Our target is a DUF4224 domain-containing protein from Comamonas.

Here is its sequence: MSTFLTPDEIKELTGIARGKAGKTREMLQAATLRTMKIPFFLNAVGRPIVTRHSIEGQAIQEDSTETWEPAFSHG

And here is the starting minibinder: DELEESANYAEYAAEAKTPEEYAIYNLLNAKLIIKKNKFSKKELLEMEKVLKENILEFGKKIGDEKKGKEAVKSFEKAFKKLIAQ

Structure prediction before any mutation:
């Protein structure tokens, strides 16, 4: 496993494949990472650099919290 | 919170006017990220390598490779002190 996410992994993580409305893809990806509370660096050309630990060490609250024990039991 | 500060440092680095400023903001950001996660020594050395490469490329982008190399040396000294804690 690499220490940093690949550009394709960042695209999949953020859902941002291209720029829009006068903003570059990289600007939109960075804004999305901030909203997702995922820390990142920006390289010399403004591309996000994200450590794998930053996404592996965080539980997605919707998934972690909502996968509670079933409440189906008759007991 | 600290995650907002990390994103702020990344943006400050992107707006830096000198390789030294760029390196300083990357160091501050790295300090926050390392505080939040448990990295192995190998992973920390890889982080150092990537950040040093980014500083060199920043120097090339602004047309000042000499200041880029100087900033890399300063970053390396500070980063090694940071991970020795």
């Amino acid at each position: 496993m690499s220490t940093f996410l690949t550009p394709d992994e960042i695209k999949e993580l953020t859902g941002i494949a291209r720029g829009k409305a006068g903003k570059t893809r990289e600007m939109l990806q960075a804004a999305t990472l901030r909203t997702m509370k995922i820390p990142f660096f920006l390289n010399a050309v403004g591309r996000p650099i994200v450590t794998r630990h930053s996404i592996e060490g965080q539980a997605i609250q919707e998934d972690s919290t909502e996968t509670w024990e079933p409440a189906f039991s008759h007991g | 919170d600290e995650l907002e500060e990390s994103a702020n440092y990344a943006e400050y680095a992107a707006e830096a006017k000198t390789p030294e400023e760029y390196a300083i903001y990357n160091l501050l950001n790295a300090k926050l990220i390392i505080k939040k996660n448990k990295f192995s020594k190998k992973e920390l050395l890889e982080m150092e390598k990537v950040l040093k490469e980014n500083i060199l490329e920043f120097g090339k982008k602004i047309g000042d490779e000499k200041k880029g190399k100087e900033a890399v040396k300063s970053f390396e000294k500070a980063f090694k002190k940071l991970i020795a804690q």

Every structure, and every verdict on whether a change helps, hurts or preserves binding, is computed rather than measured.

## Mutant 1

We begin by changing the binder's isoleucine 33 to asparagine and phenylalanine 58 to tryptophan, which is predicted to be tolerated. In helix 2, Asn33 keeps the target's Phe41 but lets go of Pro39. In helix 3, the larger Trp58 rests against target Ala44, previously just grazed. Loss and gain may cancel. The starting design remains the template, our best design so far.

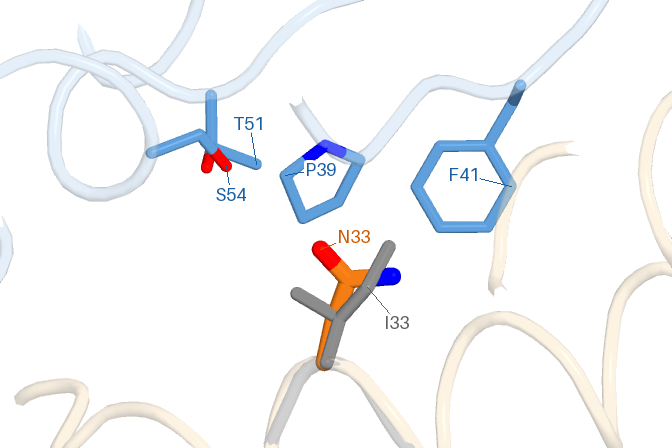
Isoleucine 33 to asparagine near target Pro39 and Phe41, with the old binder overlaid on the new pose: old side chain gray, new orange, target blue. The close-ups each come from a single predicted structure, whose polar contacts are dashed; some don't hold up in repeat predictions, and the text doesn't count them.

## Mutant 2

Isoleucine 33 to histidine, with phenylalanine 39 to tyrosine, is predicted to be advantageous. His33 keeps target Pro39 and Phe41 and adds Phe40. In a binder loop, Tyr39 still lies against target Thr51 and His53, and now hydrogen-bonds to Thr51, as its added hydroxyl allows. Either change could be responsible, and both enter the template.

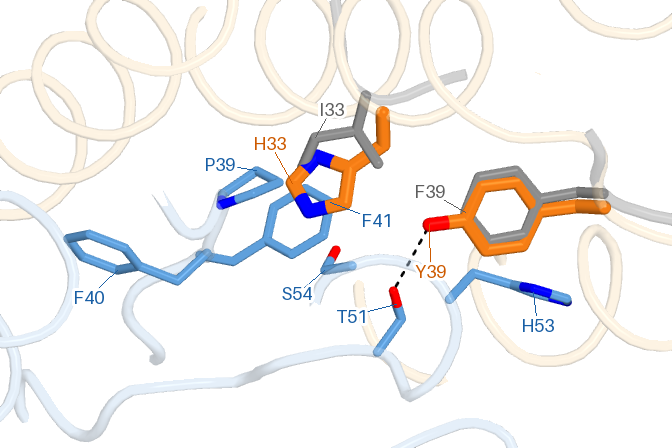
Isoleucine 33 to histidine and phenylalanine 39 to tyrosine, with target Pro39, Phe40, Phe41, Thr51 and His53.

## Mutant 3

Next come tyrosine 39 to leucine and methionine 47 to tryptophan, predicted to be severely damaging. Leu39 retains target His53 but loses Thr51, hydrogen bond included. Trp47, in helix 3, extends from target Phe4 to Phe41 and Thr51. Notice that touching more residues guarantees nothing: the tyrosine may be missed, or the tryptophan too bulky.

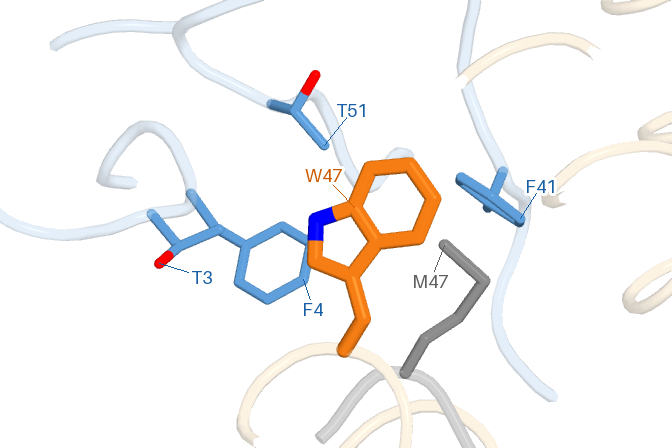
Methionine 47 to tryptophan, with target Phe4, Phe41 and Thr51.

## Mutant 4

Changing valine 50 to tyrosine and leucine 51 to valine is predicted to be damaging. On helix 3, Tyr50 keeps target Phe4 and adds Ile49, while Val51 still meets target Phe41. The contacts don't explain the setback, and we keep the template.

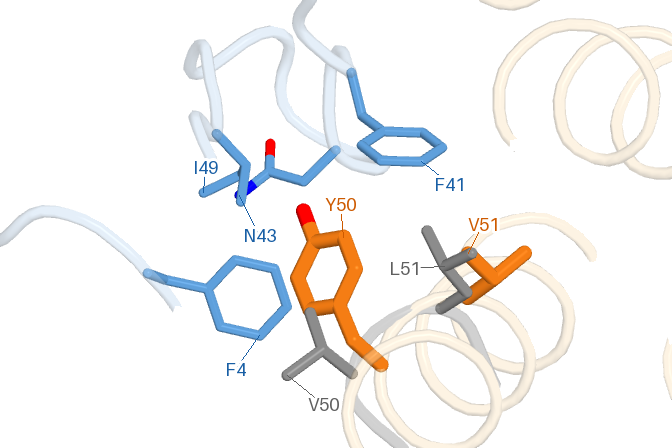
Valine 50 to tyrosine and leucine 51 to valine, with target Phe4, Phe41 and Ile49.

## Mutant 5

A single change, alanine 14 to leucine, is predicted to be advantageous. From helix 1, alanine hardly reaches the target's Leu42, whereas leucine settles against Leu42, Ala44 and Gly46. The longer hydrophobic side chain probably covers surface that a methyl group leaves open. We carry Leu14 forward.

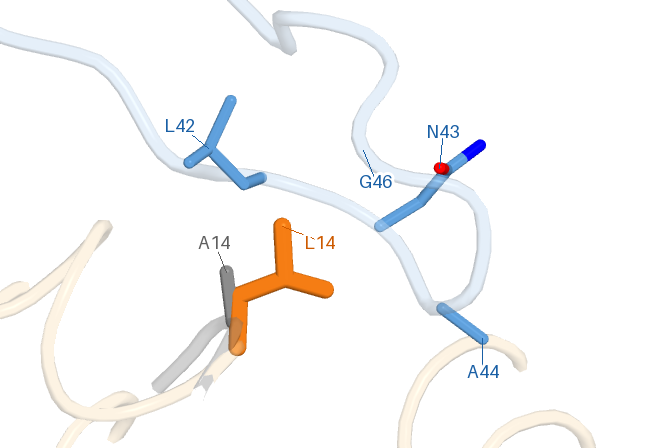
Alanine 14 to leucine, with target Leu42, Ala44 and Gly46.

## Mutant 6

One helical turn away, alanine 10 to aspartate is predicted to be highly damaging. Alanine sits against target Phe40, Phe41 and Leu42. Aspartate loses Phe41, and the binder's Ser6 loses its hydrogen bond to the target backbone. Burying a charge among these hydrophobic residues is probably costly, and new hydrogen bonds from binder Tyr22 don't rescue it.

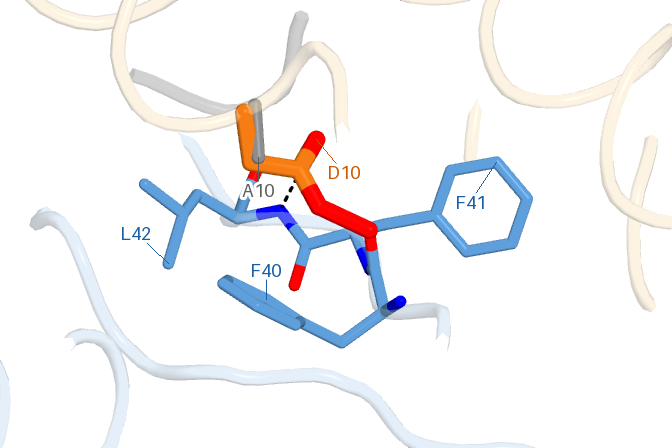
Alanine 10 to aspartate, old binder overlaid on the new pose, with target Phe40, Phe41 and Leu42.

## Mutant 7

For asparagine 8 to tyrosine with asparagine 26 to phenylalanine, the predicted effect is severely damaging. Position 8 gives up its hydrogen bond to target Arg34 and has no stable partner left. Phe26, in helix 2, leans on target Phe41, which asparagine only brushed. The lost bond or the added bulk could be to blame.

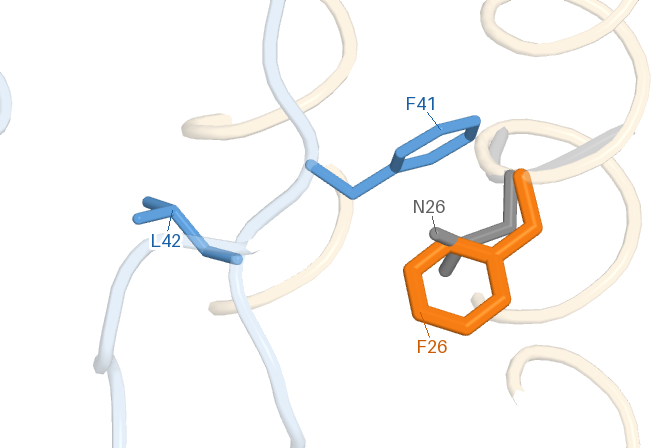
Asparagine 26 to phenylalanine, with target Phe41 and Leu42.

## Mutant 8

Now take leucine 3 to proline and lysine 36 to arginine, together predicted to be advantageous. Pro3 keeps leucine's contacts with target Lys37 and Pro39, and sits at the start of helix 1, where proline is usually comfortable. Arg36 reaches target Pro39, whereas lysine had no lasting contact. We can't divide the credit, and the template takes both.

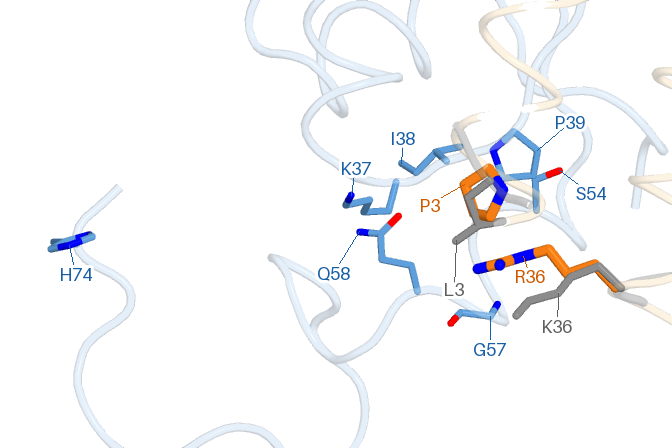
Leucine 3 to proline and lysine 36 to arginine, with target residues including Lys37 and Pro39.

## Mutant 9

Tyrosine 39 to alanine, alongside leucine 51 to phenylalanine, is predicted to be very damaging. Ala39 loses target Thr51 and scarcely reaches His53, which the binder's Asn37 also releases. Position 51 stays on target Phe41. The stripped loop is the likelier cause, though the larger Phe51 may contribute.

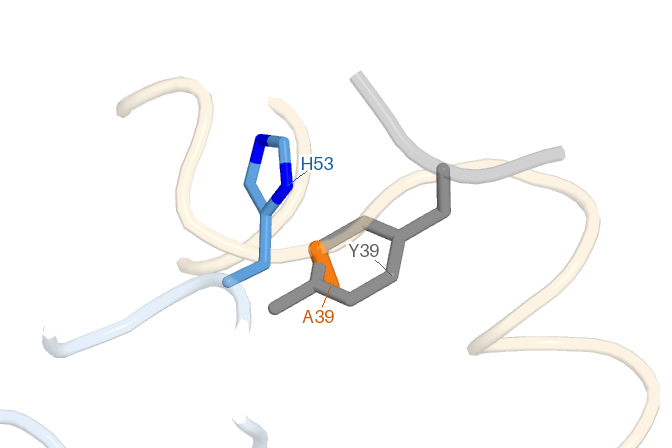
Tyrosine 39 to alanine, old binder overlaid on the new pose, with target His53.

## Mutant 10

Lysine 49 to asparagine and valine 50 to alanine are predicted to be tolerated. Neither residue at 49 engages the target consistently, and alanine at 50 still reaches target Phe4, so valine's extra bulk seems dispensable. With no clear gain, the template stands.

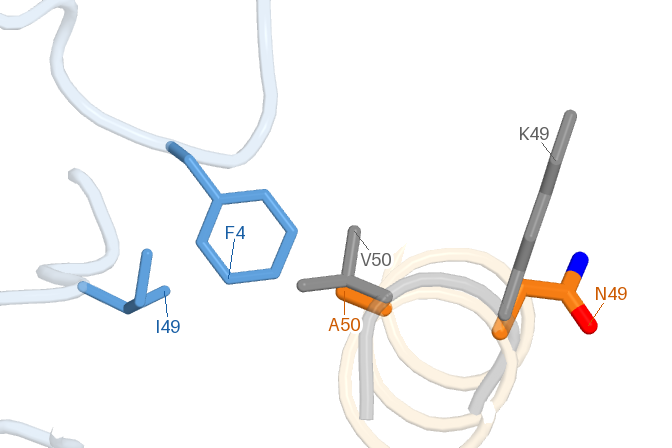
Lysine 49 to asparagine and valine 50 to alanine, with target Phe4 and Ile49.

## Mutant 11

The prediction is neutral for asparagine 26 to glutamine with lysine 61 to arginine. Where asparagine skimmed target Phe41, the longer Gln26 hydrogen-bonds to the backbone of target Leu42. Arg61 trades a hydrogen bond to target Ala44's backbone for packing against Ala44 and Val45. Neither change is kept.

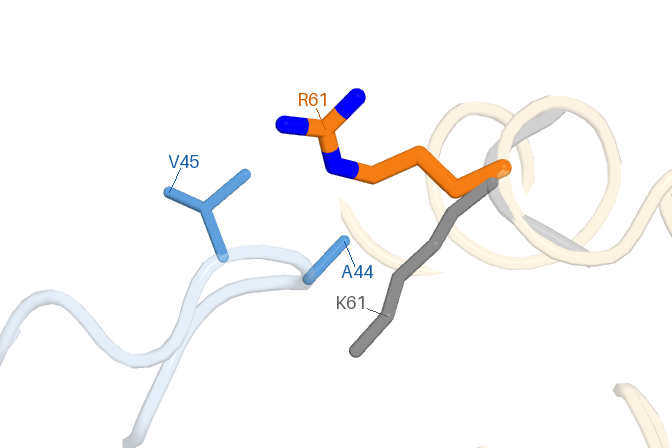
Lysine 61 to arginine, with target Ala44 and Val45.

## Mutant 12

Pairing asparagine 8 to tyrosine with asparagine 26 to glutamine is predicted to be damaging. Gln26 again bonds to target Leu42, and this time Tyr8 preserves the hydrogen bond to target Arg34 and lies against it too. Since Gln26 was tolerated in the previous pair, suspicion falls on Tyr8, although its contacts don't show why.

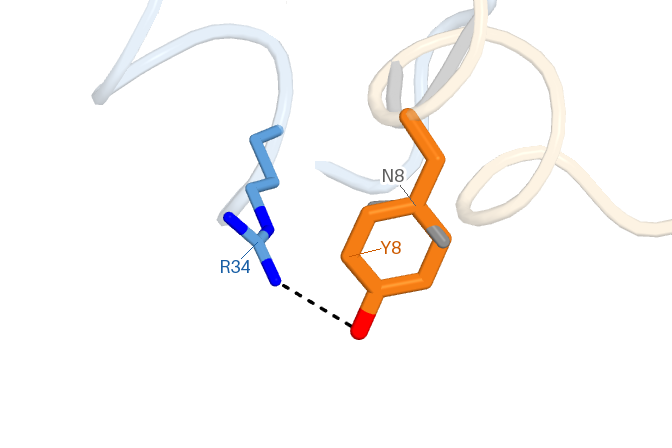
Asparagine 8 to tyrosine, with target Arg34.

## Mutant 13

Alanine 7 to glycine plus glutamate 57 to lysine is predicted to be damaging. Without its methyl group, position 7 nearly loses target Arg34 and Phe40, and glycine may also loosen helix 1. Position 57 only grazes target Ala44 either way, though its reversed charge could matter.

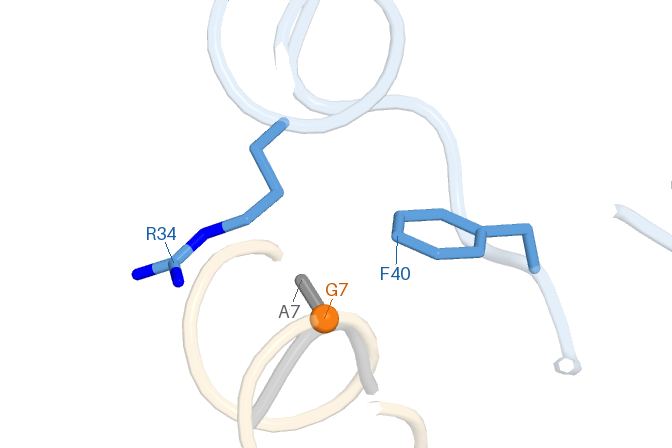
Alanine 7 to glycine, with target Arg34 and Phe40.

## Mutant 14

On its own, lysine 61 to arginine is predicted to be tolerated. Packing against target Ala44 and Val45 again replaces the backbone hydrogen bond, while binder Phe58 slips off Ala44. It looks like an even trade, and the template keeps lysine.

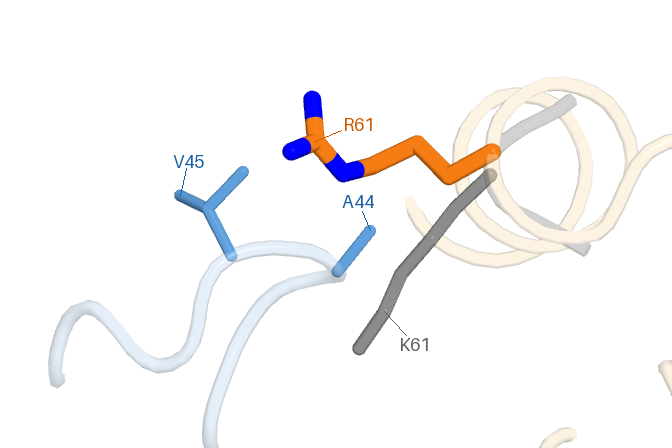
Lysine 61 to arginine, beside target Ala44 and Val45.

## Mutant 15

Asparagine 54 to serine is predicted to make little difference. The smaller polar residue in helix 3 still touches target Asn43. Contacts appear elsewhere, including a hydrogen bond from binder Tyr22 to target Ala44's backbone, but bring no clear benefit, so Asn54 stays.

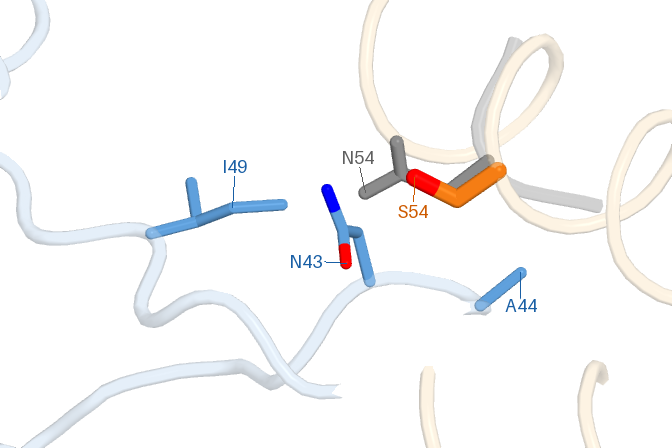
Asparagine 54 to serine, with target Asn43, Ala44 and Ile49.

## Mutant 16

With proline 3 to alanine and histidine 33 to glutamine, we get a strongly damaging prediction. Ala3 holds target Lys37 but loses Pro39, and Gln33 holds target Pro39 and Phe41 but loses Phe40. The binder's two rings may fit this stretch more snugly, though we can't separate their effects.

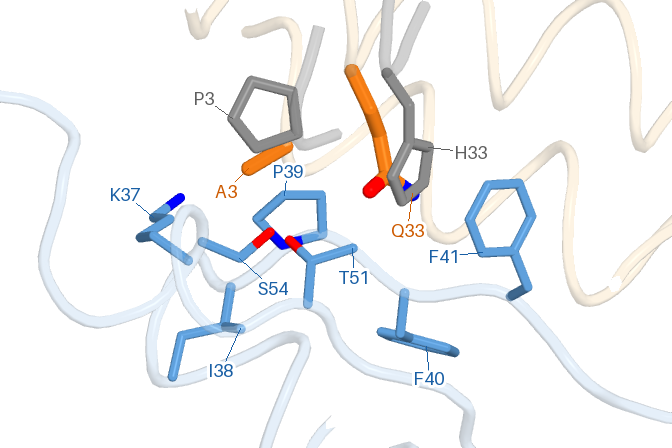
Proline 3 to alanine and histidine 33 to glutamine, with target Lys37, Pro39, Phe40 and Phe41.

## Mutant 17

In helix 3, glutamate 43 to threonine and glutamate 46 to leucine are predicted to be damaging. Both positions still touch target Thr3, but the shorter Thr43 loses the hydrogen bond and packing with target His53. Binder Asn37 loses that histidine too, so a looser hold there is a plausible cause.

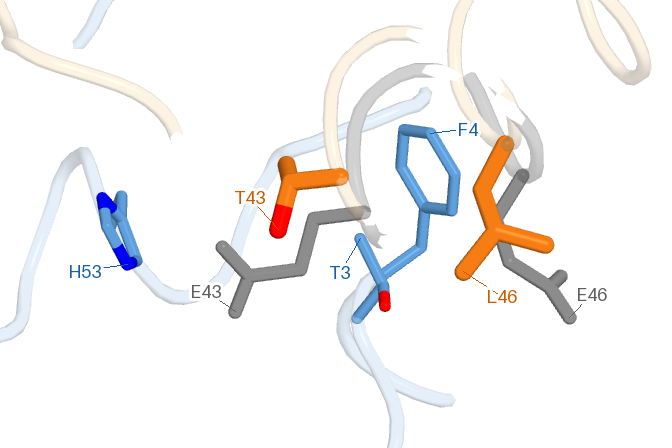
Glutamate 43 to threonine and glutamate 46 to leucine, with target Thr3, Phe4 and His53.

## Mutant 18

Isoleucine 83 to valine is predicted to be tolerated. This helix 4 position has no persistent target contact before or after, which probably explains why trimming it matters little. The template is unchanged.

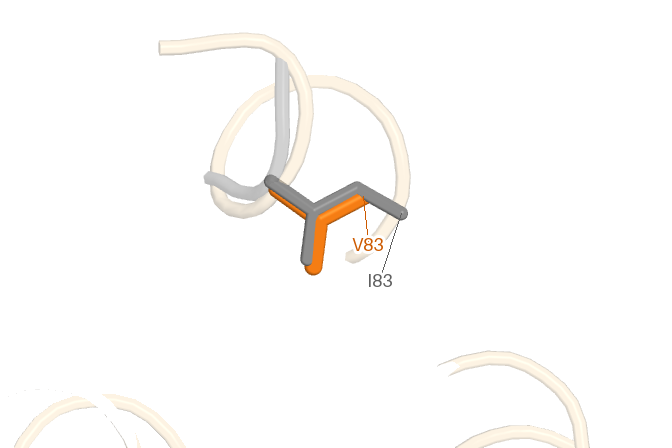
Isoleucine 83 to valine, with no target residue near enough to draw.

## Mutant 19

Changing asparagine 37 to histidine and tyrosine 39 to glutamine is predicted to be damaging. His37 maintains the contact with target His53, but Gln39 hardly reaches that residue and loses target Thr51. A flexible polar side chain seems a poor substitute for tyrosine's ring and hydroxyl, although His37 may share the blame.

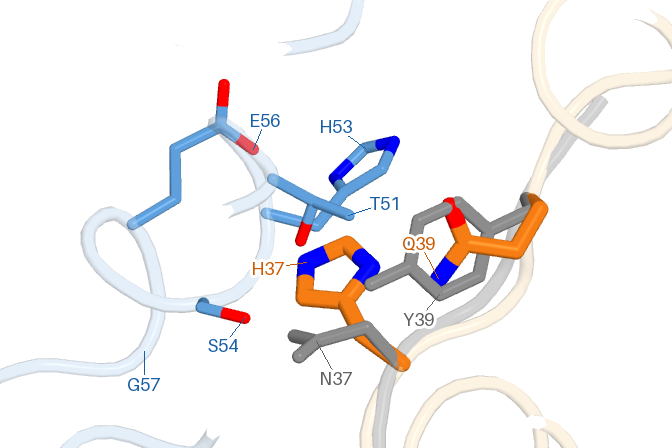
Asparagine 37 to histidine and tyrosine 39 to glutamine, with target residues including Thr51 and His53.

## What this target wants

The best design is mutant 8, predicted to bind far better than the start. It carries leucine 3 to proline, alanine 14 to leucine, isoleucine 33 to histidine, lysine 36 to arginine and phenylalanine 39 to tyrosine.

Here is its sequence: DEPEESANYAEYALEAKTPEEYAIYNLLNAKLHIKRNKYSKKELLEMEKVLKENILEFGKKIGDEKKGKEAVKSFEKAFKKLIAQ

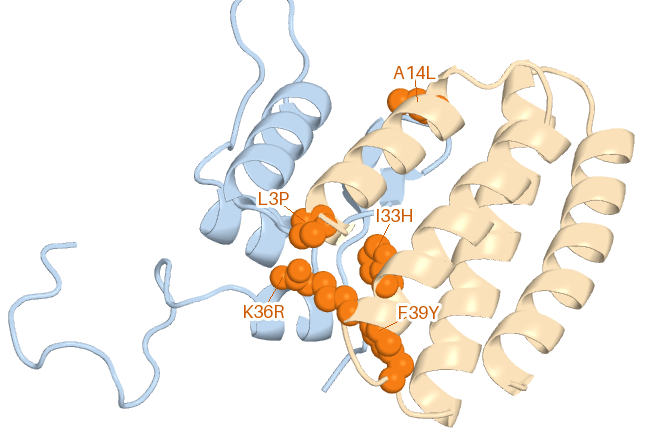
The final complex, target pale blue and binder pale orange, with side chains that differ from the start as orange spheres.

The predictions favor close packing along the target's Pro39 to Leu42. On the binder, that means small alanines at 7 and 10 and a larger hydrophobic leucine at 14, the only gain traced to a single change. Pro3, His33 and Arg36 gather around target Pro39, while the binder's polar Ser6, Tyr22 and Asn29 hydrogen-bond to the target backbone.

Around this core, the favored binder meets target Arg34 with a hydrogen bond from Asn8 and a salt bridge from Glu11. It holds target Thr51 with Tyr39, and target His53 with Tyr39 and Glu43. Binder positions 54, 61 and 83 accept conservative changes.

Above all, the predictions argue against aspartate at 10. Paired changes also warn against glycine at 7, tyrosine at 8, shortening Glu43, and combining tyrosine at 50 with valine at 51. And they favor keeping Tyr39, since every mutant that replaces it fares worse.